# Minibinder changes against a bacterial LytR C-terminal domain-containing protein

One phenylalanine stands out at this site: it sits in a target loop, with four side chains from two binder helices gathered around it. The target is a bacterial LytR C-terminal domain-containing protein, and its partner is an 84-residue minibinder. All structures and binding effects described here come from computation, and none is measured in a laboratory.

Target sequence: MSGFLIRAERKPDVNHAFAIPPVQGRLIVEVLNGTGRQGVARAATRMLRSHGVDVVFLGNADSAEGITRVIVRRGDPERARTVAGVLGAGKIVVLSDTFRRVDVSVILGKDFRPKLGIHP

Starting binder: MSESEKLLKALAQLLKEIGKEPEKLADRIFEVVYHLDKQKNEEVYKKAKKLLKKAEKKYKDKKIKEFIKWLIQMVKNFAGEEDV

A model of the two together, with the target as the first chain:
């Protein structure tokens, strides 16, 4: 067996950890619950993930919201339209914030109707 | 070395350096934390939170502290610790 192949696969230096694959090409989203109802951000997240949207953060909005906003933080605004389309709600707003590290922020408002909220 | 160990070592190293190039390294740190979610491993999550909390105490810059707090919350979401 050639030693080249074995040596090429030996334990890499910890500095090669900077070669971690980038997340680019994925639609990265955060979801904030502005509805005042518990569990709504989780429900919206399930909807988004079922359509291939990568929700990385769930939290509460700072204040109650009447209208859902889908905020473009960086990149192509078309990504926000995709998110609003999946949710069935959301006014598209461009408010760049490079430090937030997501492409789109969703602030759920009281107008949002999650599928799981329908009573049989 | 396992992928989880590589990710944790990368996280530790990048957190040490973020003070020098905050905006550049914030994306790389996020990428590492993003991939930590894919490990689906509670011990990995605990170790990541420990590293992040140590870094939060180390840095005085408000933007860096807020970013690290956001990452800590992101890791808590992996573990299912909040119902929002």
């Amino acid at each position: 067996m050639s030693g080249f192949l074995i040596r090429a696969e030996r334990k890499p230096d910890v500095n090669h950890a900077f070669a971690i694959p980038p997340v680019q090409g994925r639609l990265i989203v955060e979801v904030l619950n502005g509805t005042g109802r518990q569990g709504v951000a989780r429900a919206a997240t399930r909807m988004l993930r079922s359509h291939g949207v990568d929700v990385v953060f769930l939290g509460n909005a700072d204040s109650a919201e009447g209208i859902t906003r889908v905020i473009v933080r960086r990149g192509d605004p078309e990504r926000a339209r995709t998110v609003a389309g999946v949710l069935g709600a959301g006014k598209i707003v461009v408010l760049s914030d490079t430090f937030r590290r997501v492409d789109v922020s969703v602030i759920l408002g009281k107008d949002f109707r999650p599928k799981l909220g329908i009573h049989p | 070395m396992s992928e989880s160990e590589k990710l944790l070592k990368a996280l530790a190293q990048l957190l040490k350096e973020i003070g020098k190039e905050p905006e550049k390294l914030a994306d790389r740190i996020f990428e590492v934390v993003y991939h930590l979610d894919k490990q689906k491993n509670e011990e990995v999550y605990k170790k990541a939170k420990k590293l992040l909390k140590k870094a939060e105490k180390k840095y005085k810059d408000k933007k860096i502290k807020e970013f690290i707090k956001w990452l800590i919350q992101m890791v808590k979401n992996f573990a299912g610790e909040e119902d929002v």

The phenylalanine is target Phe99. Binder helix 2 stretches from its loop to the target loop around Ile20, helix 4 lies against target Phe57, and the binder's tail reaches target Ala41 and Arg42. The starting binder is the current lead until a mutant betters it.

## p.Ala10Trp, p.Lys63Ile and p.Val84Gln

With these changes, predicted binding comes out far weaker than for the current lead. In the lead, Ala10 of helix 1 has no lasting contact, Lys63 of helix 4 rests on target Phe99, and the terminal Val84 packs against target Ala41, Leu58 and Gly59. Polar glutamine may suit that last patch poorly, but the mutant cannot be placed reliably, so the cause stays open.

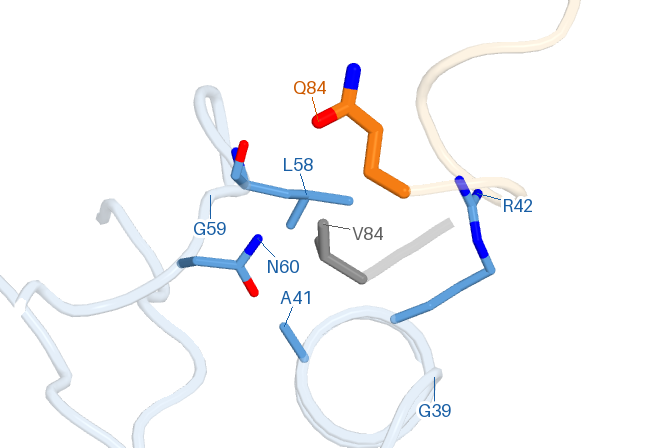
p.Val84Gln laid onto the lead's pose near target Ala41, Arg42 and Leu58, with the old side chain gray, the new one orange and target residues blue. Only one of the repeated predictions is pictured each time, with dashes for its possible hydrogen bonds; a bond that most other predictions lack is treated as absent in the text.

## p.Gln13Glu, p.Asp27Glu and p.Arg28Lys

Under these changes, computed affinity goes down. On binder helix 2, Asp27 forms salt bridges with target Arg74 and Arg101, while Arg28 hydrogen-bonds to the backbone of target Phe18. Neither replacement holds a contact, and the binder sits differently; position 13 is free throughout. Both helix 2 changes preserve charge, which suggests that reach and shape also matter.

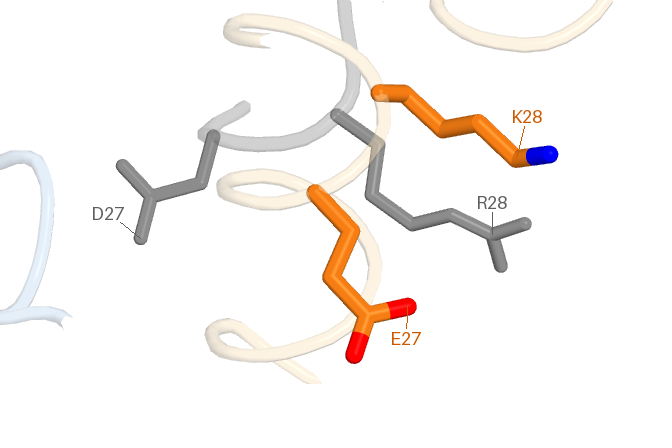
p.Asp27Glu and p.Arg28Lys, with the old binder laid onto the new pose and no target residue near enough to draw.

## p.Arg28Val, p.His35Val and p.Lys63Leu

This mutant looks like a far worse binder than the current lead in the prediction. Binder His35, on helix 2, normally leans on target Ile20 and hydrogen-bonds to the Pro21 backbone. Valine side chains can supply neither that bond nor the one from binder Arg28. This is a plausible cause, although no dependable complex emerges and Leu63 may contribute.

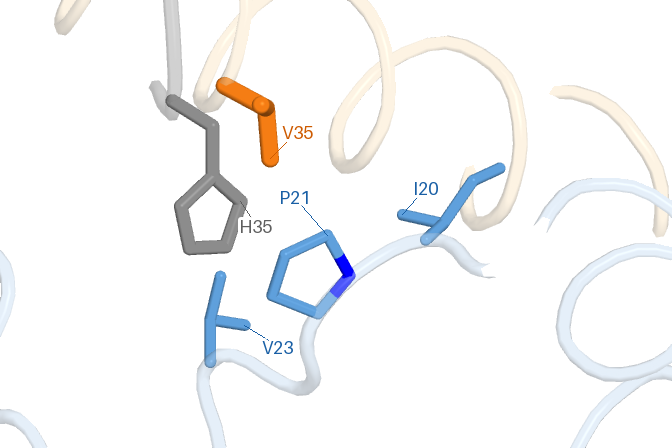
p.His35Val beside target Ile20, Pro21 and Val23.

## p.Glu31Tyr and p.Phe78Leu

With this pair, modelled binding comes out much weaker than for the current lead. Binder Glu31 on helix 2 lies against target Pro22 and Val23, whereas Phe78 in the binder's tail has no regular partner. A tyrosine ring might crowd the target loop, but the mutant's placement is too uncertain to tell.

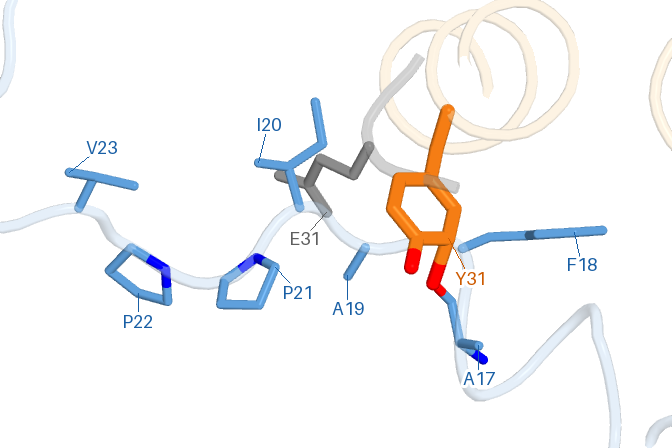
p.Glu31Tyr along the target stretch from Ala17 to Val23.

## p.Ile64Gln, p.Phe67Met and p.Asp83Asn

Under these changes, predicted affinity drops. On binder helix 4, Phe67 packs against target Phe99 and Arg101; methionine only grazes them, and Gln64 loses isoleucine's faint touch on Phe99. In the tail, Asn83 trades a salt bridge with target Arg42 for a hydrogen bond to target Gln38. Binder Lys38 gains a salt bridge with target Asp54, but binder Glu23 and Lys63 leave Phe99, so a looser hold on that ring may be part of the cost.

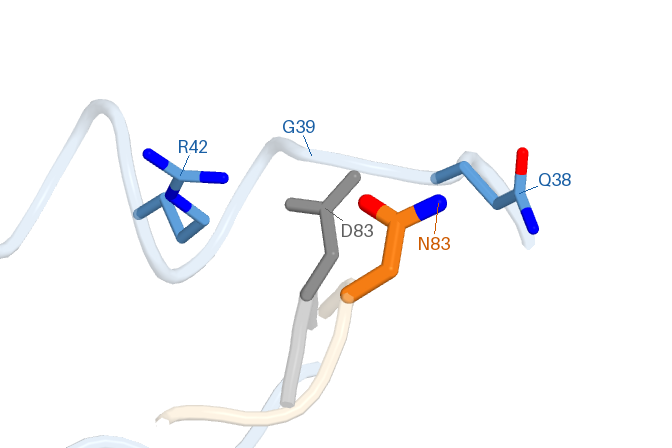
p.Asp83Asn with target Gln38, Gly39 and Arg42.

## p.Phe67Met, p.Asn77Thr and p.Asp83Pro

This mutant is predicted to be a worse binder than the current lead. Thr77, just past helix 4, keeps asparagine's hydrogen bond to the target Leu58 backbone and adds contact with target Phe57. However, binder Met67 holds target Phe99 without Arg101, and binder Pro83 merely brushes target Gln38 and Arg42. The ring at 67 and the charge at 83 again go together, so their effects cannot be separated.

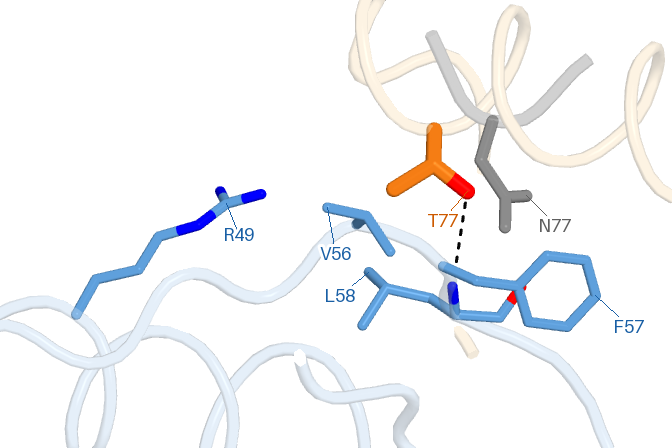
p.Asn77Thr near target Val56, Phe57 and Leu58.

## p.Gln73Glu and p.Glu82Arg

With these two changes, computed binding comes out weaker than for the current lead. Position 73 on helix 4 stays against target Phe57. The backbone of binder Glu82 hydrogen-bonds to target Arg42, whereas Arg82 only skims target Leu58, Gly59 and Asn60. The tail may be displaced, or a charge beside the Phe57 ring may be unfavorable.

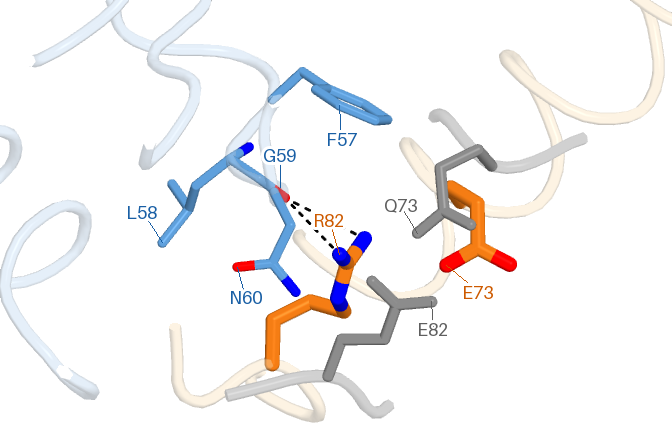
p.Glu82Arg and p.Gln73Glu along target Phe57, Leu58, Gly59 and Asn60.

## p.Ala10Val and p.Lys63Leu

Under this pair, expected affinity goes down. Binder Val10 reaches target Phe18 and Ile20, where alanine has no stable contact, and binder Leu63 stays on target Phe99. Contacts also grow at binder positions 70, 77 and 78, but helix 2 loses some with target Phe99, Arg101 and Val56. The added hydrophobic contact may come at the expense of how that helix sits.

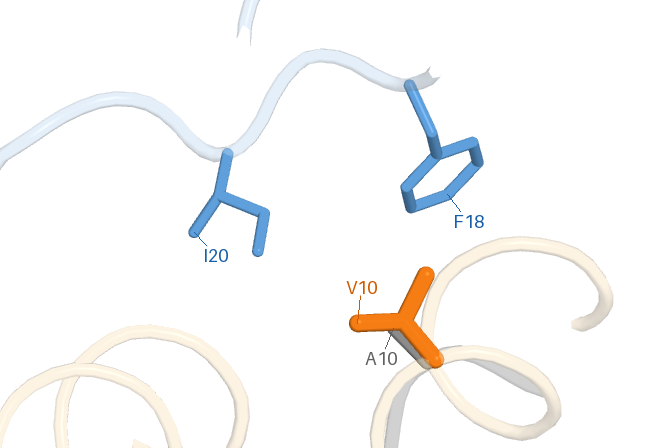
p.Ala10Val near target Phe18 and Ile20, with the old binder laid onto the new pose.

## p.Phe30Asp, p.Tyr34Leu and p.Met74Trp

As modelled, this mutant looks like a far worse binder than the current lead. In the lead's helix 2, Phe30 covers target Ile28, Val56 and Arg101, while Tyr34 packs against target Val23 and Val56 and hydrogen-bonds to Asp54. Binder Met74 on helix 4 lightly touches target Val56 and Phe57. No trustworthy complex results. Putting a charge on a hydrophobic patch, removing a hydroxyl and adding bulk could each be responsible.

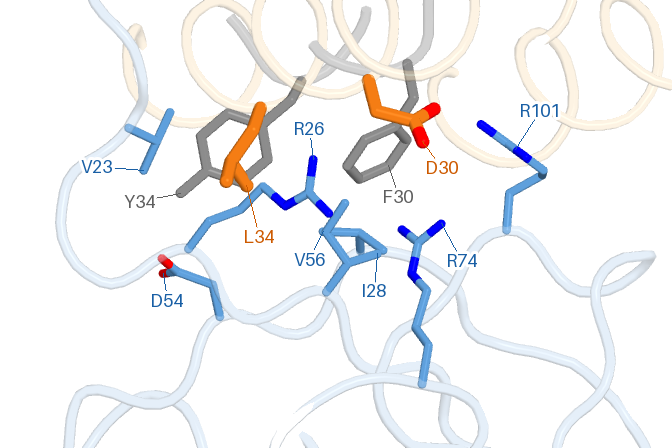
p.Tyr34Leu and p.Phe30Asp facing target Val23, Ile28, Asp54, Val56 and Arg101.

## p.Ala48Val and p.Phe67Tyr

With these changes, predicted binding comes out stronger than for the current lead. Binder Tyr67 retains the ring's contacts with target Phe99 and Arg101, adds packing against Arg100 and hydrogen-bonds to its backbone. Binder Asp27 shifts a salt bridge from target Arg101 to Arg100, which binder Phe30 now also touches.

The hydroxyl plausibly anchors the target loop without sacrificing aromatic packing. Position 48 on helix 3 has no target contact either way, though it could act through the fold. Both changes carry forward into the current lead.

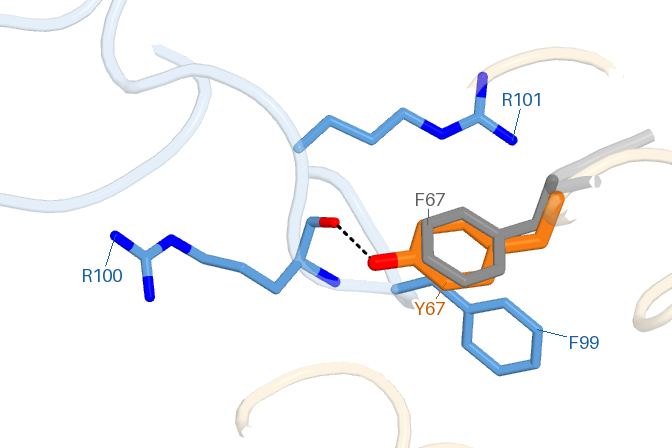
p.Phe67Tyr with target Phe99, Arg100 and Arg101.

## p.Glu3Lys and p.Lys38His

Under these changes, modelled affinity falls. Binder Lys38 on helix 2 forms a salt bridge with target Asp54, which the shorter, mostly neutral histidine hardly reaches. The bridge from binder Asp27 to target Arg100 also disappears. Position 3 on helix 1 remains clear of the target, so the lost charge pairs are the likelier explanation.

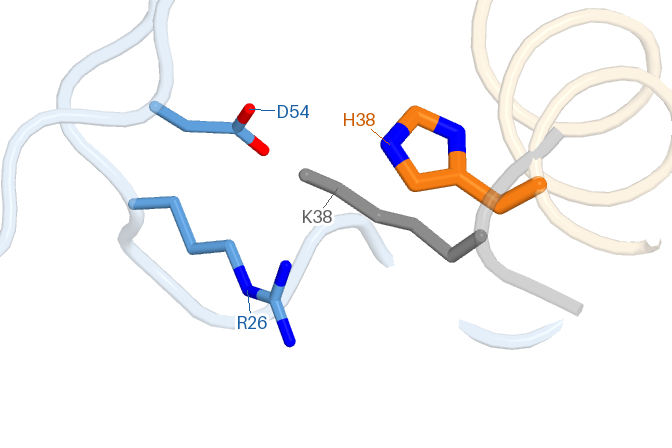
p.Lys38His beside target Arg26 and Asp54.

## p.Lys63Gly, p.Glu81Pro and p.Val84Leu

This mutant is computed to be a much worse binder than the current lead. In the lead's tail, Glu81 pairs with target Arg49 and rests on Leu58, while Val84 makes backbone hydrogen bonds with target Gly39, Val40 and Ala41. Proline removes a charge and restricts the backbone, leucine enlarges the tip, and Gly63 has no side chain to offer target Phe99. Any of these could matter, as the mutant has no clear placement.

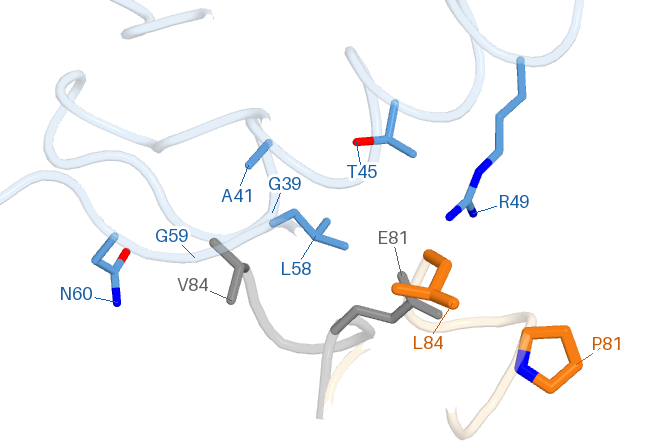
p.Val84Leu and p.Glu81Pro laid onto the lead's pose near target Ala41, Arg49 and Leu58.

## p.Glu17Val, p.Glu81Tyr and p.Val84Met

With this set, expected binding comes out far weaker than for the current lead. Binder Glu17 on helix 1 has no persistent target contact. In the tail, tyrosine cannot replace the salt bridge to target Arg49, and methionine is longer than the valine tucked against target Ala41 and Gly59. The complex is again uncertain, but the repetition points toward the tail.

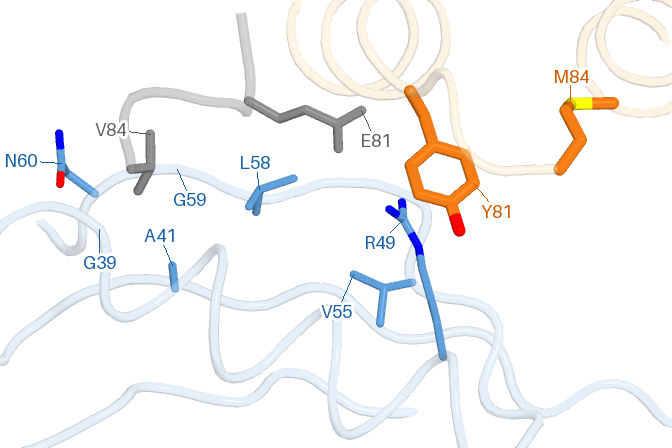
p.Val84Met and p.Glu81Tyr laid onto the lead's pose near target Ala41, Arg49 and Gly59.

## p.Glu31Asn, p.Tyr45Arg and p.Ala79Lys

Under these changes, predicted affinity goes up. Binder Glu31 touches target Val23 and forms a salt bridge with target Arg100; Asn31 instead hydrogen-bonds to that arginine. Binder Tyr34 loses its packing against target Asp54. Positions 45, on helix 3, and 79, in the tail, have no steady partner before or after. The contacts do not explain the gain, and no single change can be credited. All three join the current lead.

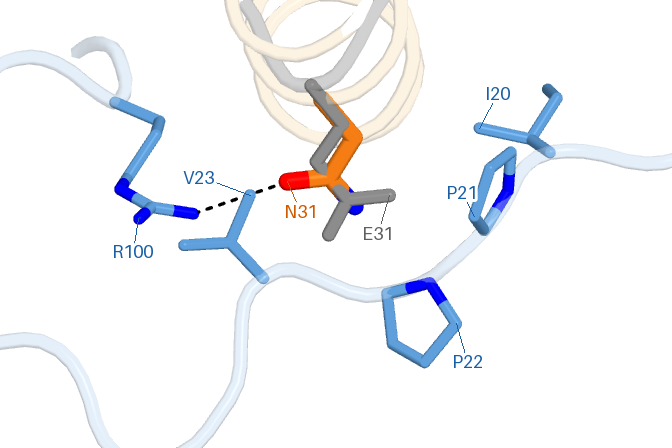
p.Glu31Asn with target Ile20, Pro21, Pro22, Val23 and Arg100.

## p.Gln73Glu and p.Glu82Gln

In the prediction, this mutant looks like a worse binder than the current lead. Binder position 73 still lies on target Phe57, and position 82 goes from a glancing contact with target Arg42 to a backbone hydrogen bond. Binder Arg28 leaves target Ile20. These contacts give no clear explanation. Both Glu73 mutants lose ground, but both also remove the acid at 82, so either change could be the cause.

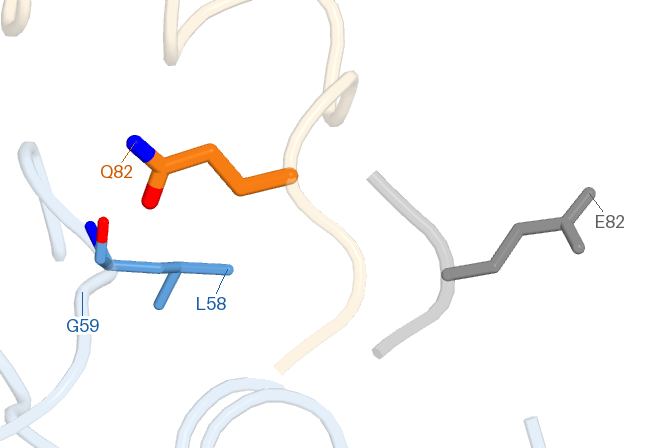
p.Glu82Gln near target Leu58 and Gly59, with the old binder laid onto the new pose.

## p.Lys6Arg, p.Phe30Tyr and p.Val84Glu

With these changes, computed binding comes out much weaker than for the current lead. Binder Lys6 on helix 1 only grazes target Phe18. Binder Phe30 sits against target Ile28, Arg100 and Arg101, and Val84 against target Ala41, Leu58 and Gly59. A hydroxyl or carboxylate may be costly to bury in these places, though there is no reliable complex to confirm it.

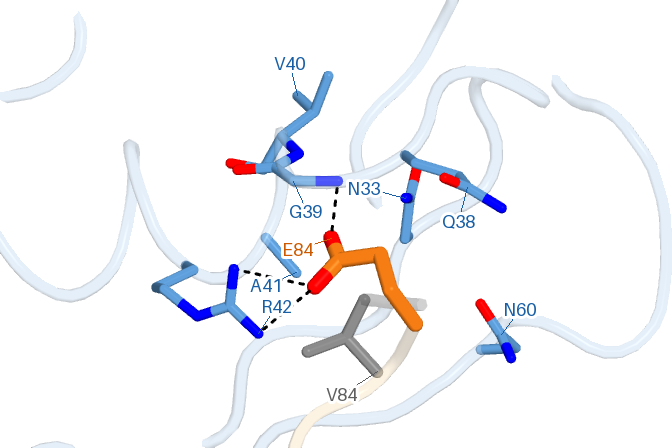
p.Val84Glu among target Asn33, Gly39, Ala41 and Arg42.

## p.Lys49Glu, p.Glu56Asp and p.Tyr67Phe

Under these changes, modelled affinity goes down sharply. Binder Phe67 keeps target Phe99 but loses tyrosine's packing against Arg100 and Arg101 and its bond to the Arg100 backbone. Positions 49 and 56 on binder helix 3 stay off the target. This supports a role for the hydroxyl, although effects of the helix 3 changes on the fold cannot be excluded. The lead is unchanged.

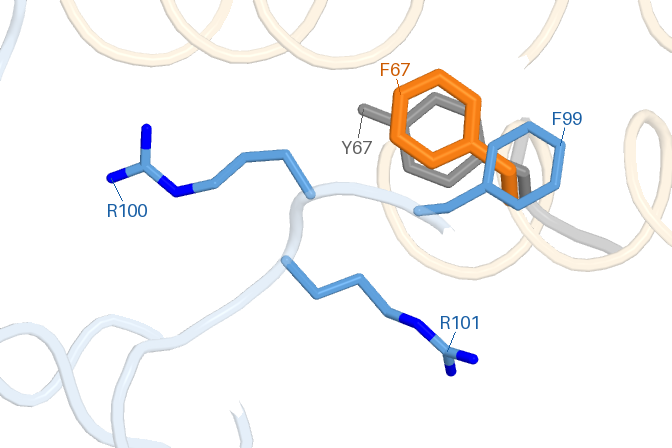
p.Tyr67Phe with target Phe99, Arg100 and Arg101.

## p.Glu31Asn, p.Tyr45Arg, p.Ala48Val, p.Phe67Tyr and p.Ala79Lys together

The best design overall carries these five changes. It is predicted to bind far better than the starting binder, and its interface is modelled with confidence.

Final binder: MSESEKLLKALAQLLKEIGKEPEKLADRIFNVVYHLDKQKNEEVRKKVKKLLKKAEKKYKDKKIKEYIKWLIQMVKNFKGEEDV

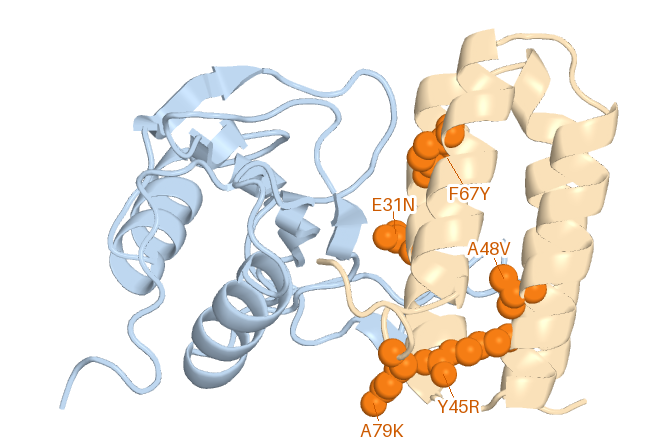
The whole final complex, with the target pale blue, the binder pale orange and side chains that differ from the start as orange spheres.

## What the target wants from a binder

The predictions favor enclosing the target's Phe99–Arg101 loop between two helices. Binder Pro22, Glu23, Ala26, Lys63 and Ile64 surround Phe99, and tyrosine at 67 offers both a ring for packing and a hydroxyl for the target backbone. The short polar side chains of binder Asp27 and Asn31 engage target Arg100.

Across the target's strands, they favor aromatic residues with polar partners at the edges. Binder Phe30 and Tyr34 cover target Ile28, binder Trp70 hydrogen-bonds to target Glu30, and binder Tyr34 and the positive Lys38 meet target Asp54. Binder Arg28 and His35 hold the target loop at Ile20 and Pro21. At the tail, a compact Val84 fits against target Ala41, Leu58 and Gly59; every mutant replacing it is predicted to bind far more weakly.

The predictions disfavor mutants with longer or polar residues at binder position 84, polar groups at 30, methionine at 67, glutamate at 73, a replacement for Lys63, or fewer acids at 81 to 83. Every mutant combines several changes, so each of these preferences is an inference. Preserving charge or adding hydrophobic contact is not enough by itself: the favored designs keep both the aromatic packing and the hydrogen bonds to the target's backbone.